# Reshaping a minibinder against peptide deformylase 2

A phenylalanine on one of the target's helices marks this binding site, which it shares with glycine-containing loops, several glutamates and a tyrosine on a strand. The target is peptide deformylase 2 from Bacillota, and the binder is a helical protein of 88 residues. Nothing here comes from a binding experiment: every structure and outcome is a prediction.

Target sequence: MALRQIRLSEDEILRKKSRPVEVVDDKIRQILDDMLDTLQNTENGAAIAAPQVGILKQLVVIATGEDIIKLVNPKIVKKEGEQEVVEGCLSIPNVYGKLKRPKKVTVEALNENGEKITLTGEGFLAKCFCHEIDHLDGILFTDLVTEYIK

Starting binder: SRRRLFRIISRQEEIVRRMAENVPGASFVRRFLRRAERKVRRGEITAEELIRELKEEREEAIRRFPEDASFYRWVLSKAIYLVRKVAQ

In silico complex, binder last:
């Protein structure tokens, strides 16, 4: 497993759409593991998307505790409620802003073994899902910010 | 090292300050982090003791503020992970 370079906001790769994975194989699993190692080596990251490490594939890793969530081809299939959140991004260091997200989201994806999974997240986890899946569409949280935090 | 432990705790306190404006319990967790930061600065706590205190605070924050469990789990688990790496 290897640390990968986190791409910063000026990098045009962050604005490109990521392609779906057709087969979850050992190469995809290695990318997910590298993303996890890269995320865990950060001082403040909760989640990371593949474009942030220079890979235009629909891959997301979330590590908000002892549980690790690895998602392949994730899609939000249900959104409920609304919350105001503060977000930051590993690709946009030292920038934080307020924006609105669903309070609860349901995500369908494949796990690292290619098996279909469905996950529901609330609060902080819901915003993590939204933030990372936006990266797969070339959307940065700064596109949605209503007020920046000093 | 003591300097590295200090940076880890100080960063986590700053993250709670910036990201938790609307999260109940933020001041509770920040007070803990500032106390831990001071113990580290003064050399009054080992990495292993700090990990134990972080785990205890994580469980207490989740118990007291269950609606925000994922946020506190993240912030304090990240701190635990980073302190473990320094201790190795």
């Amino acid at each position: 497993m290897a640390l990968r370079q986190i791409r910063l906001s000026e990098d045009e790769i962050l604005r490109k759409k990521s392609r779906p994975v057709e087969v979850v194989d050992d190469k995809i699993r290695q990318i997910l593991d590298d993303m996890l190692d890269t995320l865990q080596n950060t001082e403040n990251g909760a989640a990371i998307a593949a474009p942030q490490v220079g890979i235009l594939k629909q891959l997301v890793v979330i590590a908000t505790g002892e549980d690790i969530i690895k998602l392949v081809n994730p899609k939000i299939v249900k959104k409920e409620g609304e919350q105001e959140v503060v977000e930051g991004c590993l690709s946009i260091p030292n920038v934080y802003g307020k924006l609105k997200r669903p309070k609860k989201v349901t995500v369908e994806a494949l796990n690292e073994n290619g098996e279909k999974i469905t996950l529901t997240g609330e609060g902080f986890l819901a915003k993590c899902f939204c933030h990372e899946i936006d990266h797969l569409d070339g959307i940065l949280f700064t596109d949605l910010v209503t007020e920046y935090i000093k | 090292s003591r300097r590295r432990l200090f940076r880890i705790i100080s960063r986590q306190e700053e993250i709670v300050r910036r990201m938790a404006e609307n999260v109940p319990g933020a001041s509770f967790v920040r007070r803990f982090l500032r106390r831990a930061e001071r113990k580290v600065r003064r050399g009054e706590i080992t990495a292993e003791e700090l990990i134990r205190e972080l785990k205890e605070e994580r469980e207490e924050a989740i118990r007291r503020f269950p609606e925000d469990a994922s946020f506190y789990r993240w912030v304090l688990s990240k701190a635990i992970y980073l302190v473990r790496k320094v201790a190795q």

Each variant is made from the best design so far, called the parent, and compared with it. All mutations are in the binder.

## W74Q

W74, on the binder's fourth helix, rests against target N44, G45, A46, T64 and F124, and hydrogen-bonds to the backbone of G45 and T64. How should W74Q rank against the parent?

Far below it, by prediction. Glutamine still touches target A46, T64 and F124, but the other contacts go, and a new bond from binder Q12 to the target E43 backbone does not compensate. A large ring seems necessary to span this patch.

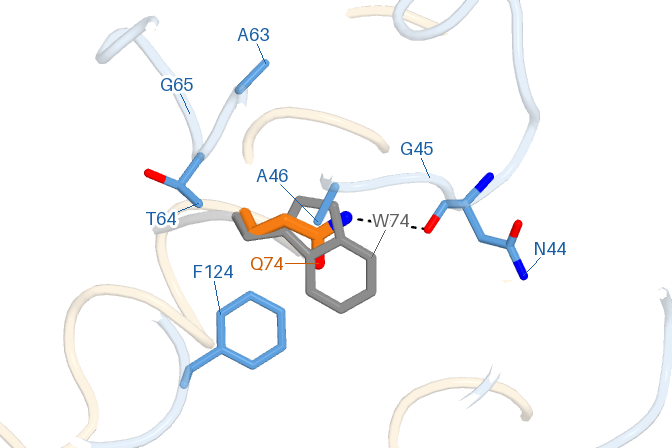
W74Q near target N44, G45, A46, T64 and F124, with the old side chain gray, the new one orange and target residues blue. Here and below, any dashes link polar atoms that lie close in one sampled model; only those that persist from model to model count as bonds in the text.

## F71T

One turn away, binder F71 leans on target F124. Does F71T help or hurt?

It hurts predicted binding. Threonine only grazes F124, and binder W74 loses its hold on target N44 and G45. The phenyl ring probably both covers hydrophobic surface and braces the tryptophan.

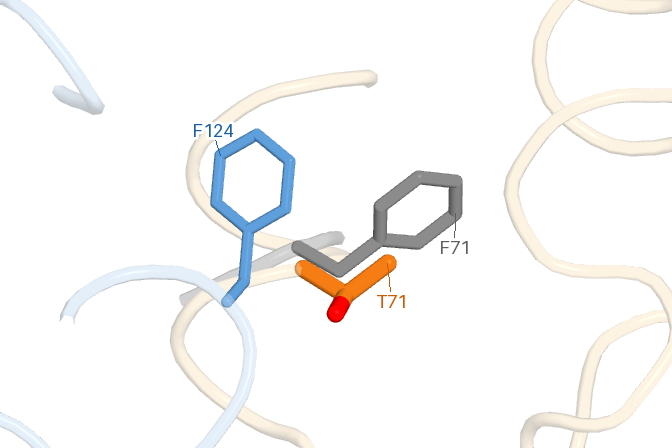
F71T beside target F124.

## Q12K, M19R and F71I

On the first helix, binder Q12 skims target E43, and binder M19 lies against target V86 and Y96. Binder F71 meets target F124. Are Q12K, M19R and F71I together harmful or helpful?

Harmful, the prediction suggests. K12 hydrogen-bonds to target E43 and N44, and the other new side chains keep their partners, but R19 brings positive charge close to target K127. Repulsion may contribute, though the mutations cannot be judged separately.

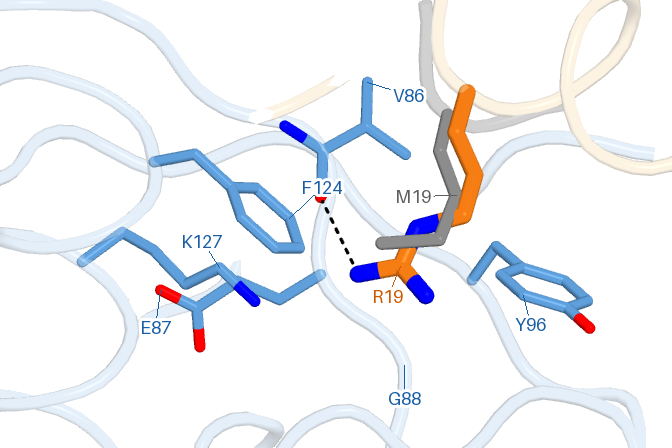
M19R among target V86, Y96 and K127.

## R11G, R17Y and K78L

On the first helix, binder R11 forms a salt bridge with target E43, and R17 just reaches target K150. On the fourth, K78 touches E43 and hydrogen-bonds to the backbone of target L39, T42 and G45. Do R11G, R17Y and K78L raise, lower or preserve binding?

They lower it sharply in the prediction, leaving no reliable binding position to inspect. Leucine cannot make lysine's side-chain hydrogen bonds, and glycine can loosen a helix, but the cause is not isolated.

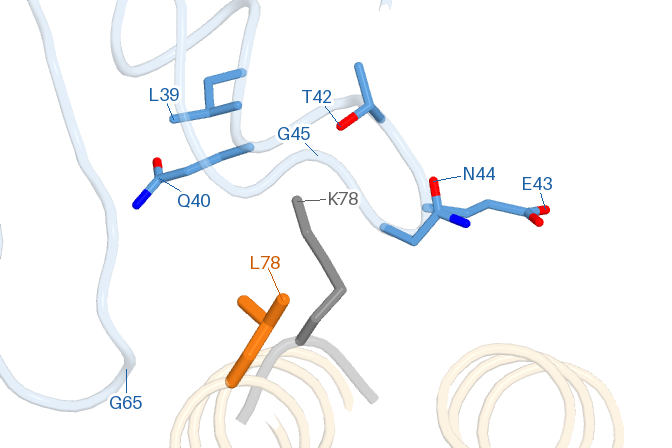
K78L with target L39, T42, E43 and G45.

## R58H

From the third helix, binder R58 makes a salt bridge to target E66. Would I be glad or sorry to order R58H?

Probably sorry, as predicted binding gets worse. Histidine finds no lasting partner, and binder R73, L82 and K85 also lose contacts. Shorter and mostly uncharged, it seems unable to replace a bridge that may help seat the fourth helix.

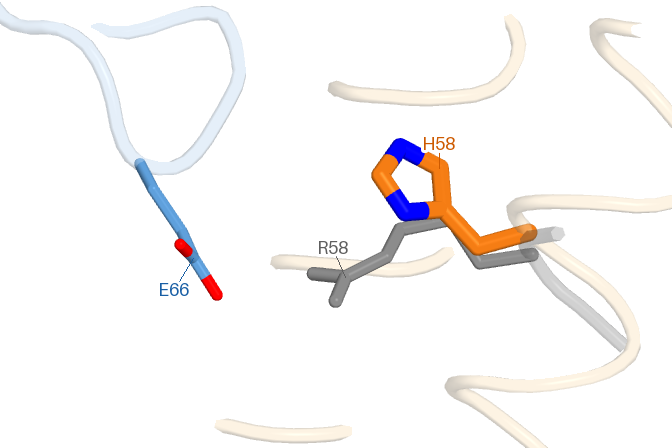
R58H beside target E66.

## R18V, M19G and S77Q

Binder R18 and M19 both lie on target Y96, with M19 also covering target V86. On the fourth helix, S77 sits against target G65. After R18V, M19G and S77Q, how does the binder compare with the parent?

It is expected to bind worse. V18 touches target Y96 and I149, and Q77 stays on G65, but G19 hardly reaches V86 and binder R11 loses its salt bridge. Removing methionine's bulk is one plausible cause among several.

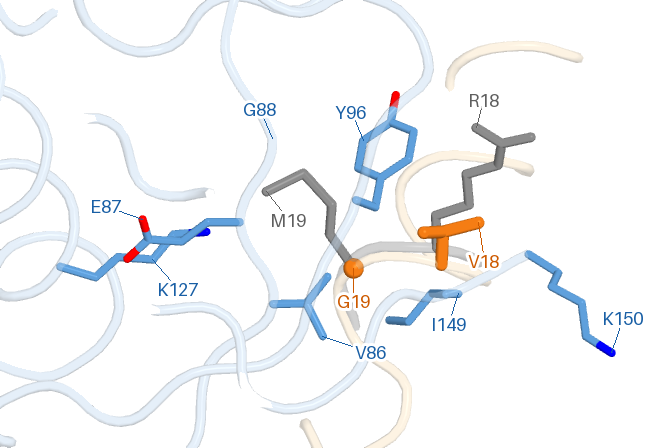
R18V and M19G near target V86, Y96 and I149.

## R11H, M19I and L82K

Binder R11 pairs with target E43, which L82 also touches from the fourth helix. Binder M19 covers target V86 and Y96. Where does the R11H, M19I and L82K variant rank?

Below the parent in predicted binding. I19 keeps its partners and K82 bonds to the E43 backbone, but H11 gives up the salt bridge, and binder R73 and W74 lose contact with target G65 and G45, respectively. Those losses may outweigh the gain, whichever mutation causes them.

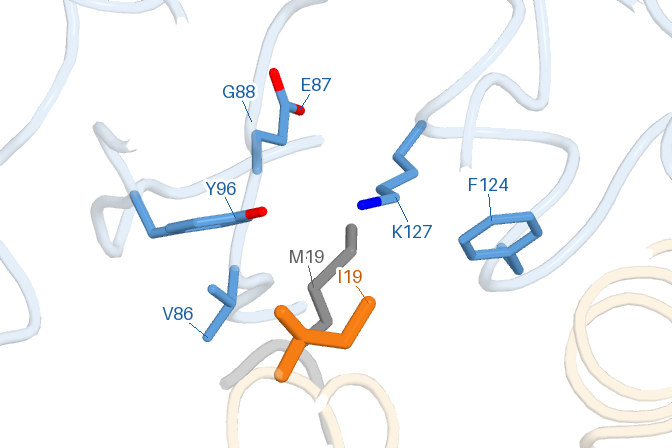
M19I near target V86, E87 and Y96.

## S70D, W74Y and Y81H

Along the binder's fourth helix, S70 brushes target T64, E122, F124 and L125, W74 spans the patch between target N44 and F124, and Y81 rests on target Q40. Do S70D, W74Y and Y81H help or hurt?

Neither, as computed, so the parent stays. Y74 keeps tryptophan's packing partners and bonds to the N44 backbone, D70 settles against F124 and L125, and H81 bonds to the Q40 backbone. Another large aromatic may therefore serve at 74, although its companions could be masking a cost.

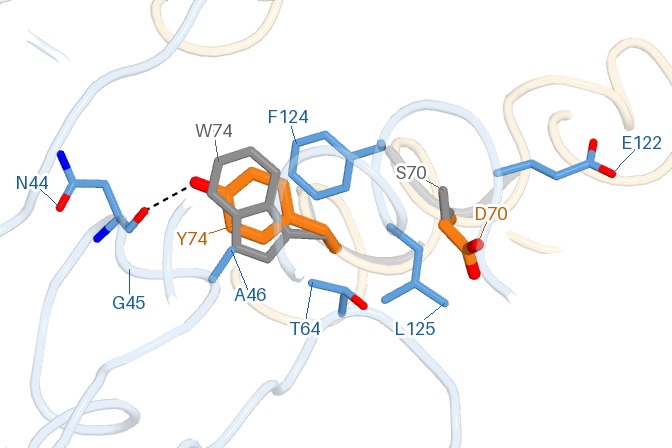
W74Y and S70D with target N44, T64, F124 and L125.

## R18I

Binder R18 lies against the ring of target Y96. Is R18I harmful or helpful?

Helpful, according to the prediction, and this variant becomes the parent. Isoleucine touches the same tyrosine, so the contacts alone do not explain the gain. A compact hydrophobic group may suit the ring better than a flexible, charged one.

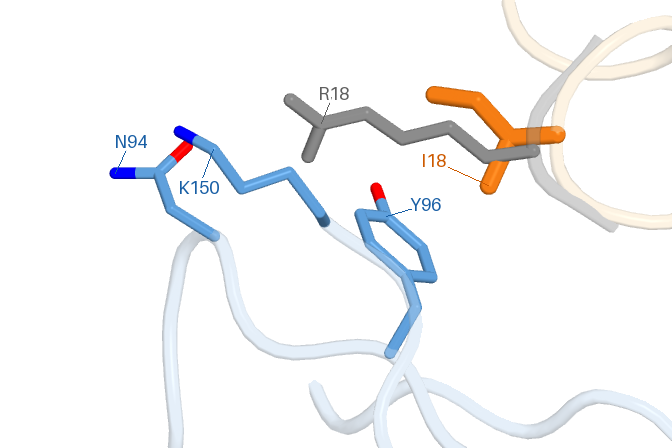
R18I beside target N94, Y96 and K150.

## A47P

Binder A47, in the third helix, has no persistent contact with the target. Does A47P raise, lower or preserve binding?

It preserves predicted binding and is not kept. Proline also stays clear of the target. Binder R11 loses its salt bridge to target E43, suggesting that this bridge matters little.

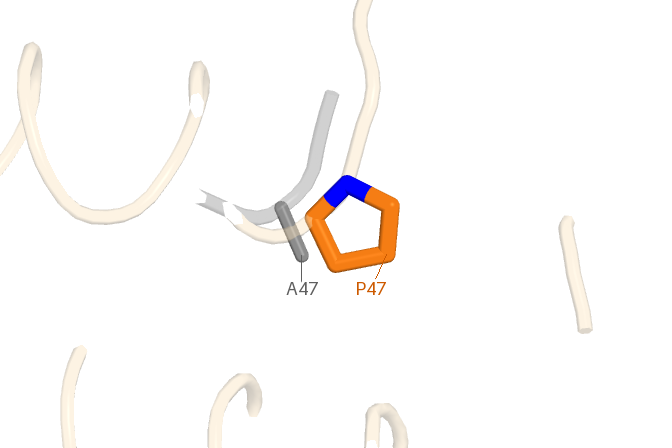
A47P, with no target residue near enough to draw.

## W74L

Binder W74 covers target N44, G45, A46, T64 and F124 and bonds to the target backbone. How would I feel about ordering W74L?

Regretful, because modelled binding is far worse. Like glutamine, leucine keeps A46, T64 and F124 but loses N44, G45 and the hydrogen bonds. Hydrophobicity alone appears insufficient without the reach of a large ring bearing a polar group.

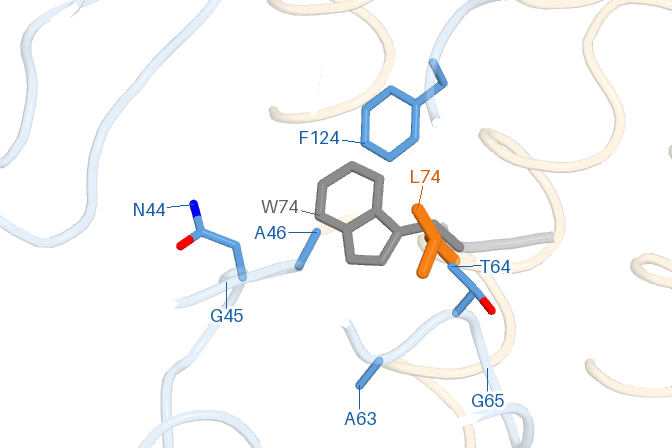
W74L among target N44, G45, A46, T64 and F124.

## K85R

Near the end of the fourth helix, binder K85 hydrogen-bonds to target N41. Following K85R, how does the binder compare?

It is predicted to bind comparably, and the parent stands. Arginine bonds to N41 too, so either long, positive side chain seems adequate.

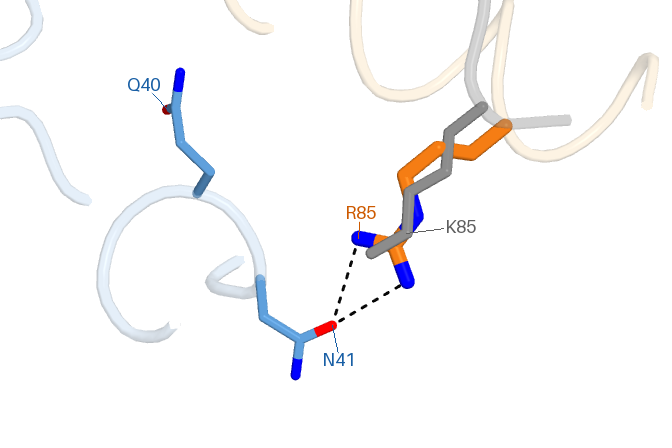
K85R beside target Q40 and N41.

## R11M

Binder R11 makes its salt bridge with target E43. How should R11M rank against the parent?

Level with it in predicted binding, so it is not adopted. Methionine lies against E43 while binder R7, a turn away, takes over the bridge, which probably makes the charge at 11 dispensable.

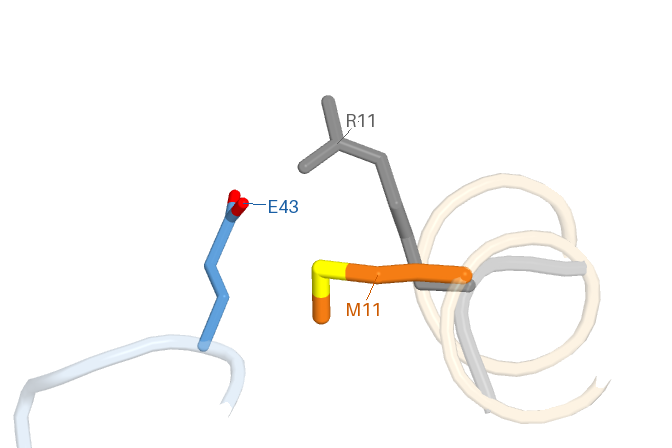
R11M beside target E43.

## E21S

Binder E21 sits in the loop after the first helix, in a salt bridge with target K98. Does E21S help or hurt?

Neither, by prediction, and the parent is unchanged. Serine makes no lasting contact, while binder R7 pairs with target E43. The lost bridge may be worth little, or the new one may offset it.

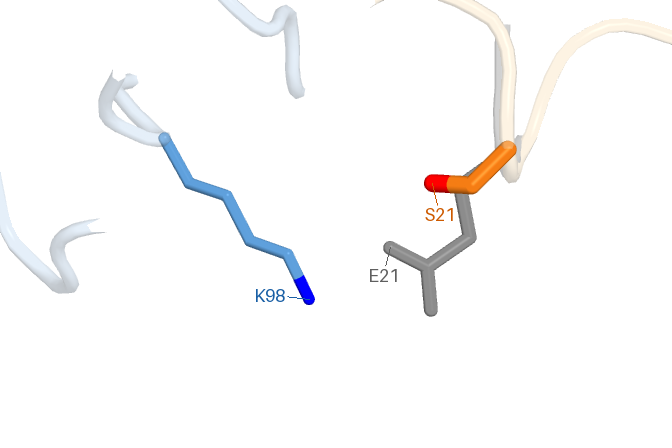
E21S near target K98.

## I15R

Binder I15, on the first helix, nestles against target N44. Is I15R harmful or helpful?

Apparently harmful to computed binding. Arginine still touches N44, so the contacts offer no clear explanation. Partly burying a charge with no acidic partner could be the cost.

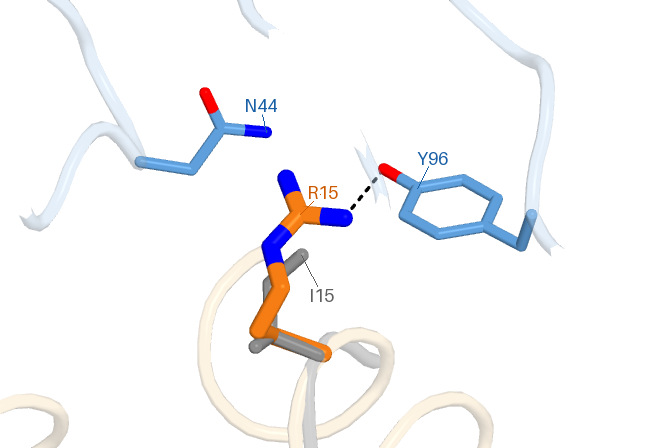
I15R near target N44 and Y96.

## R11V

The parent still pairs its R11 with target E43. Does R11V raise, lower or preserve binding?

It raises predicted binding and joins R18I in the parent. Valine rests on E43, and binder R7 supplies the salt bridge. Methionine gives the same arrangement without a gain, so contacts do not settle the difference; perhaps the shorter, stiffer valine fits more easily.

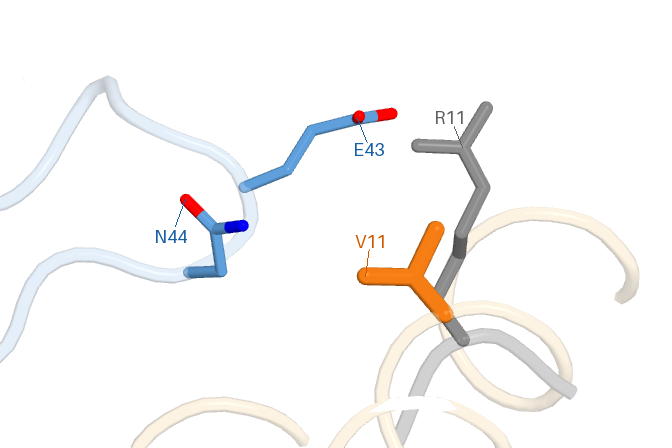
R11V beside target E43 and N44.

## E21P, P24K and K85R

In this parent, neither binder E21 nor P24, on the second helix, holds on to the target, and K85 only brushes target N41. Would I be glad or sorry to order E21P, P24K and K85R together?

Glad, since predicted binding improves, and all three are carried forward. R85 hydrogen-bonds to target N41 and the Q40 backbone, while P21 and K24 make no regular contact. Binder M19 gains target E87, and W74 loses target N44. K85R alone is neutral in an earlier parent, so it cannot simply take the credit; a reshaped loop may also matter.

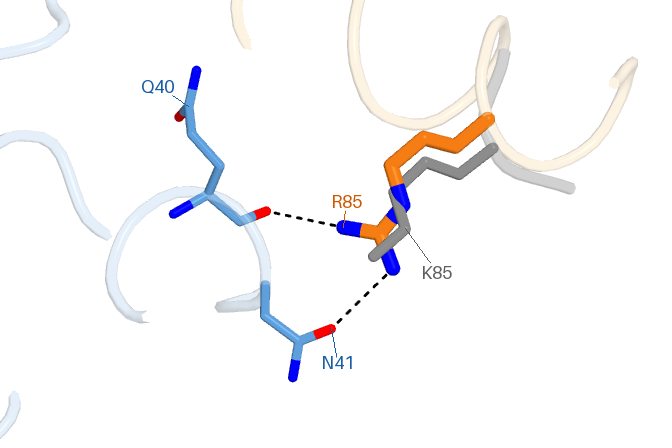
K85R with target Q40 and N41.

## K78R

Binder K78 now touches target N44 and hydrogen-bonds to the backbone of target L39, T42 and G45, as well as the T42 side chain. After K78R, how does the binder compare with the parent?

It is modelled to bind worse. Arginine bonds to target Q40 and the T42 backbone but abandons L39 and G45, and several first-helix contacts disappear. With charge unchanged, the likely issue is shape: lysine's small ammonium tip seems to fit among these carbonyls better than a broad guanidinium group.

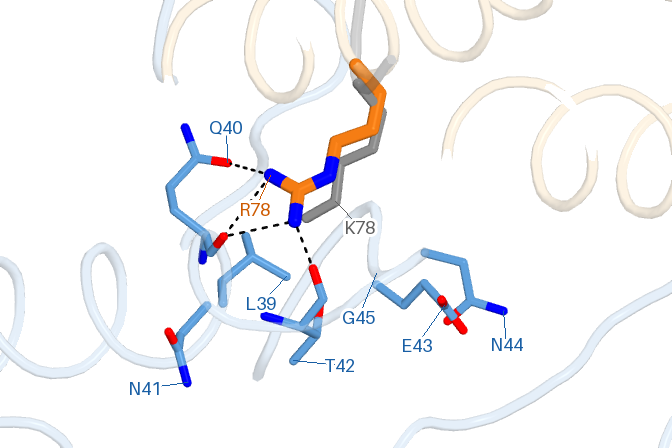
K78R among target L39, Q40, T42 and G45.

## S77D

Binder S77 sits against target G65. Where should S77D rank?

Far below the parent, by prediction. Aspartate bonds to the backbone of target E66 but gives up the packing on G65, and binder S70 loses backbone bonds to target E122 and F124. A larger, negative group beside an acidic loop may push the fourth helix out of place.

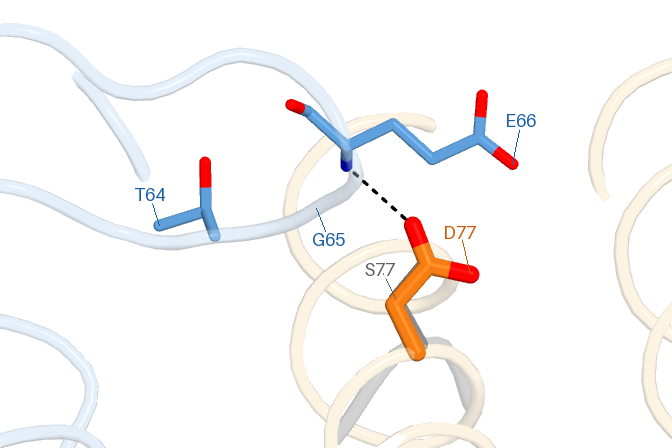
S77D beside target T64, G65 and E66.

## The design with R11V, R18I, E21P, P24K and K85R

The best design carries these five mutations, and its predicted binding is far better than that of the starting binder, with a confidently modelled interface.

Final binder: SRRRLFRIISVQEEIVRIMAPNVKGASFVRRFLRRAERKVRRGEITAEELIRELKEEREEAIRRFPEDASFYRWVLSKAIYLVRRVAQ

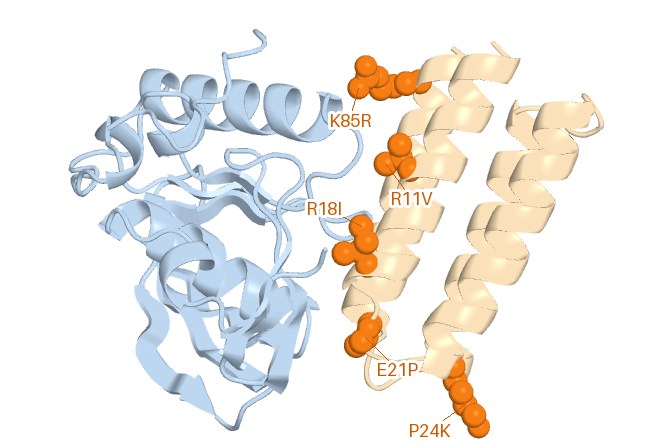
The final complex, with the target pale blue, the binder pale orange and side chains that differ from the start shown as orange spheres.

## What this target wants from a binder

The predictions favor an interface built around the binder's fourth helix. Position 74 calls for a large aromatic against target G45, A46, T64 and F124: tryptophan, or possibly tyrosine, which is tested only alongside other mutations. Phenylalanine at 71 adds cover for F124, a small serine at 77 suits target G65, and lysine at 78 engages the backbone of target L39, T42 and G45. Arginine at 58 pairs with target E66, while arginine or lysine at 85 can reach target N41.

On the first helix, the predictions favor hydrophobic side chains: valine at 11 against target E43, with binder R7 providing the salt bridge, and isoleucines at 15 and 18 around target N44 and Y96. Methionine is the safest choice at 19, although its replacements appear only in combinations. The original salt bridges from positions 11 and 21 look dispensable.

The changes to avoid, on these predictions, are smaller nonaromatic residues at 74, threonine at 71, aspartate at 77, histidine at 58, and arginine at 15 or 78.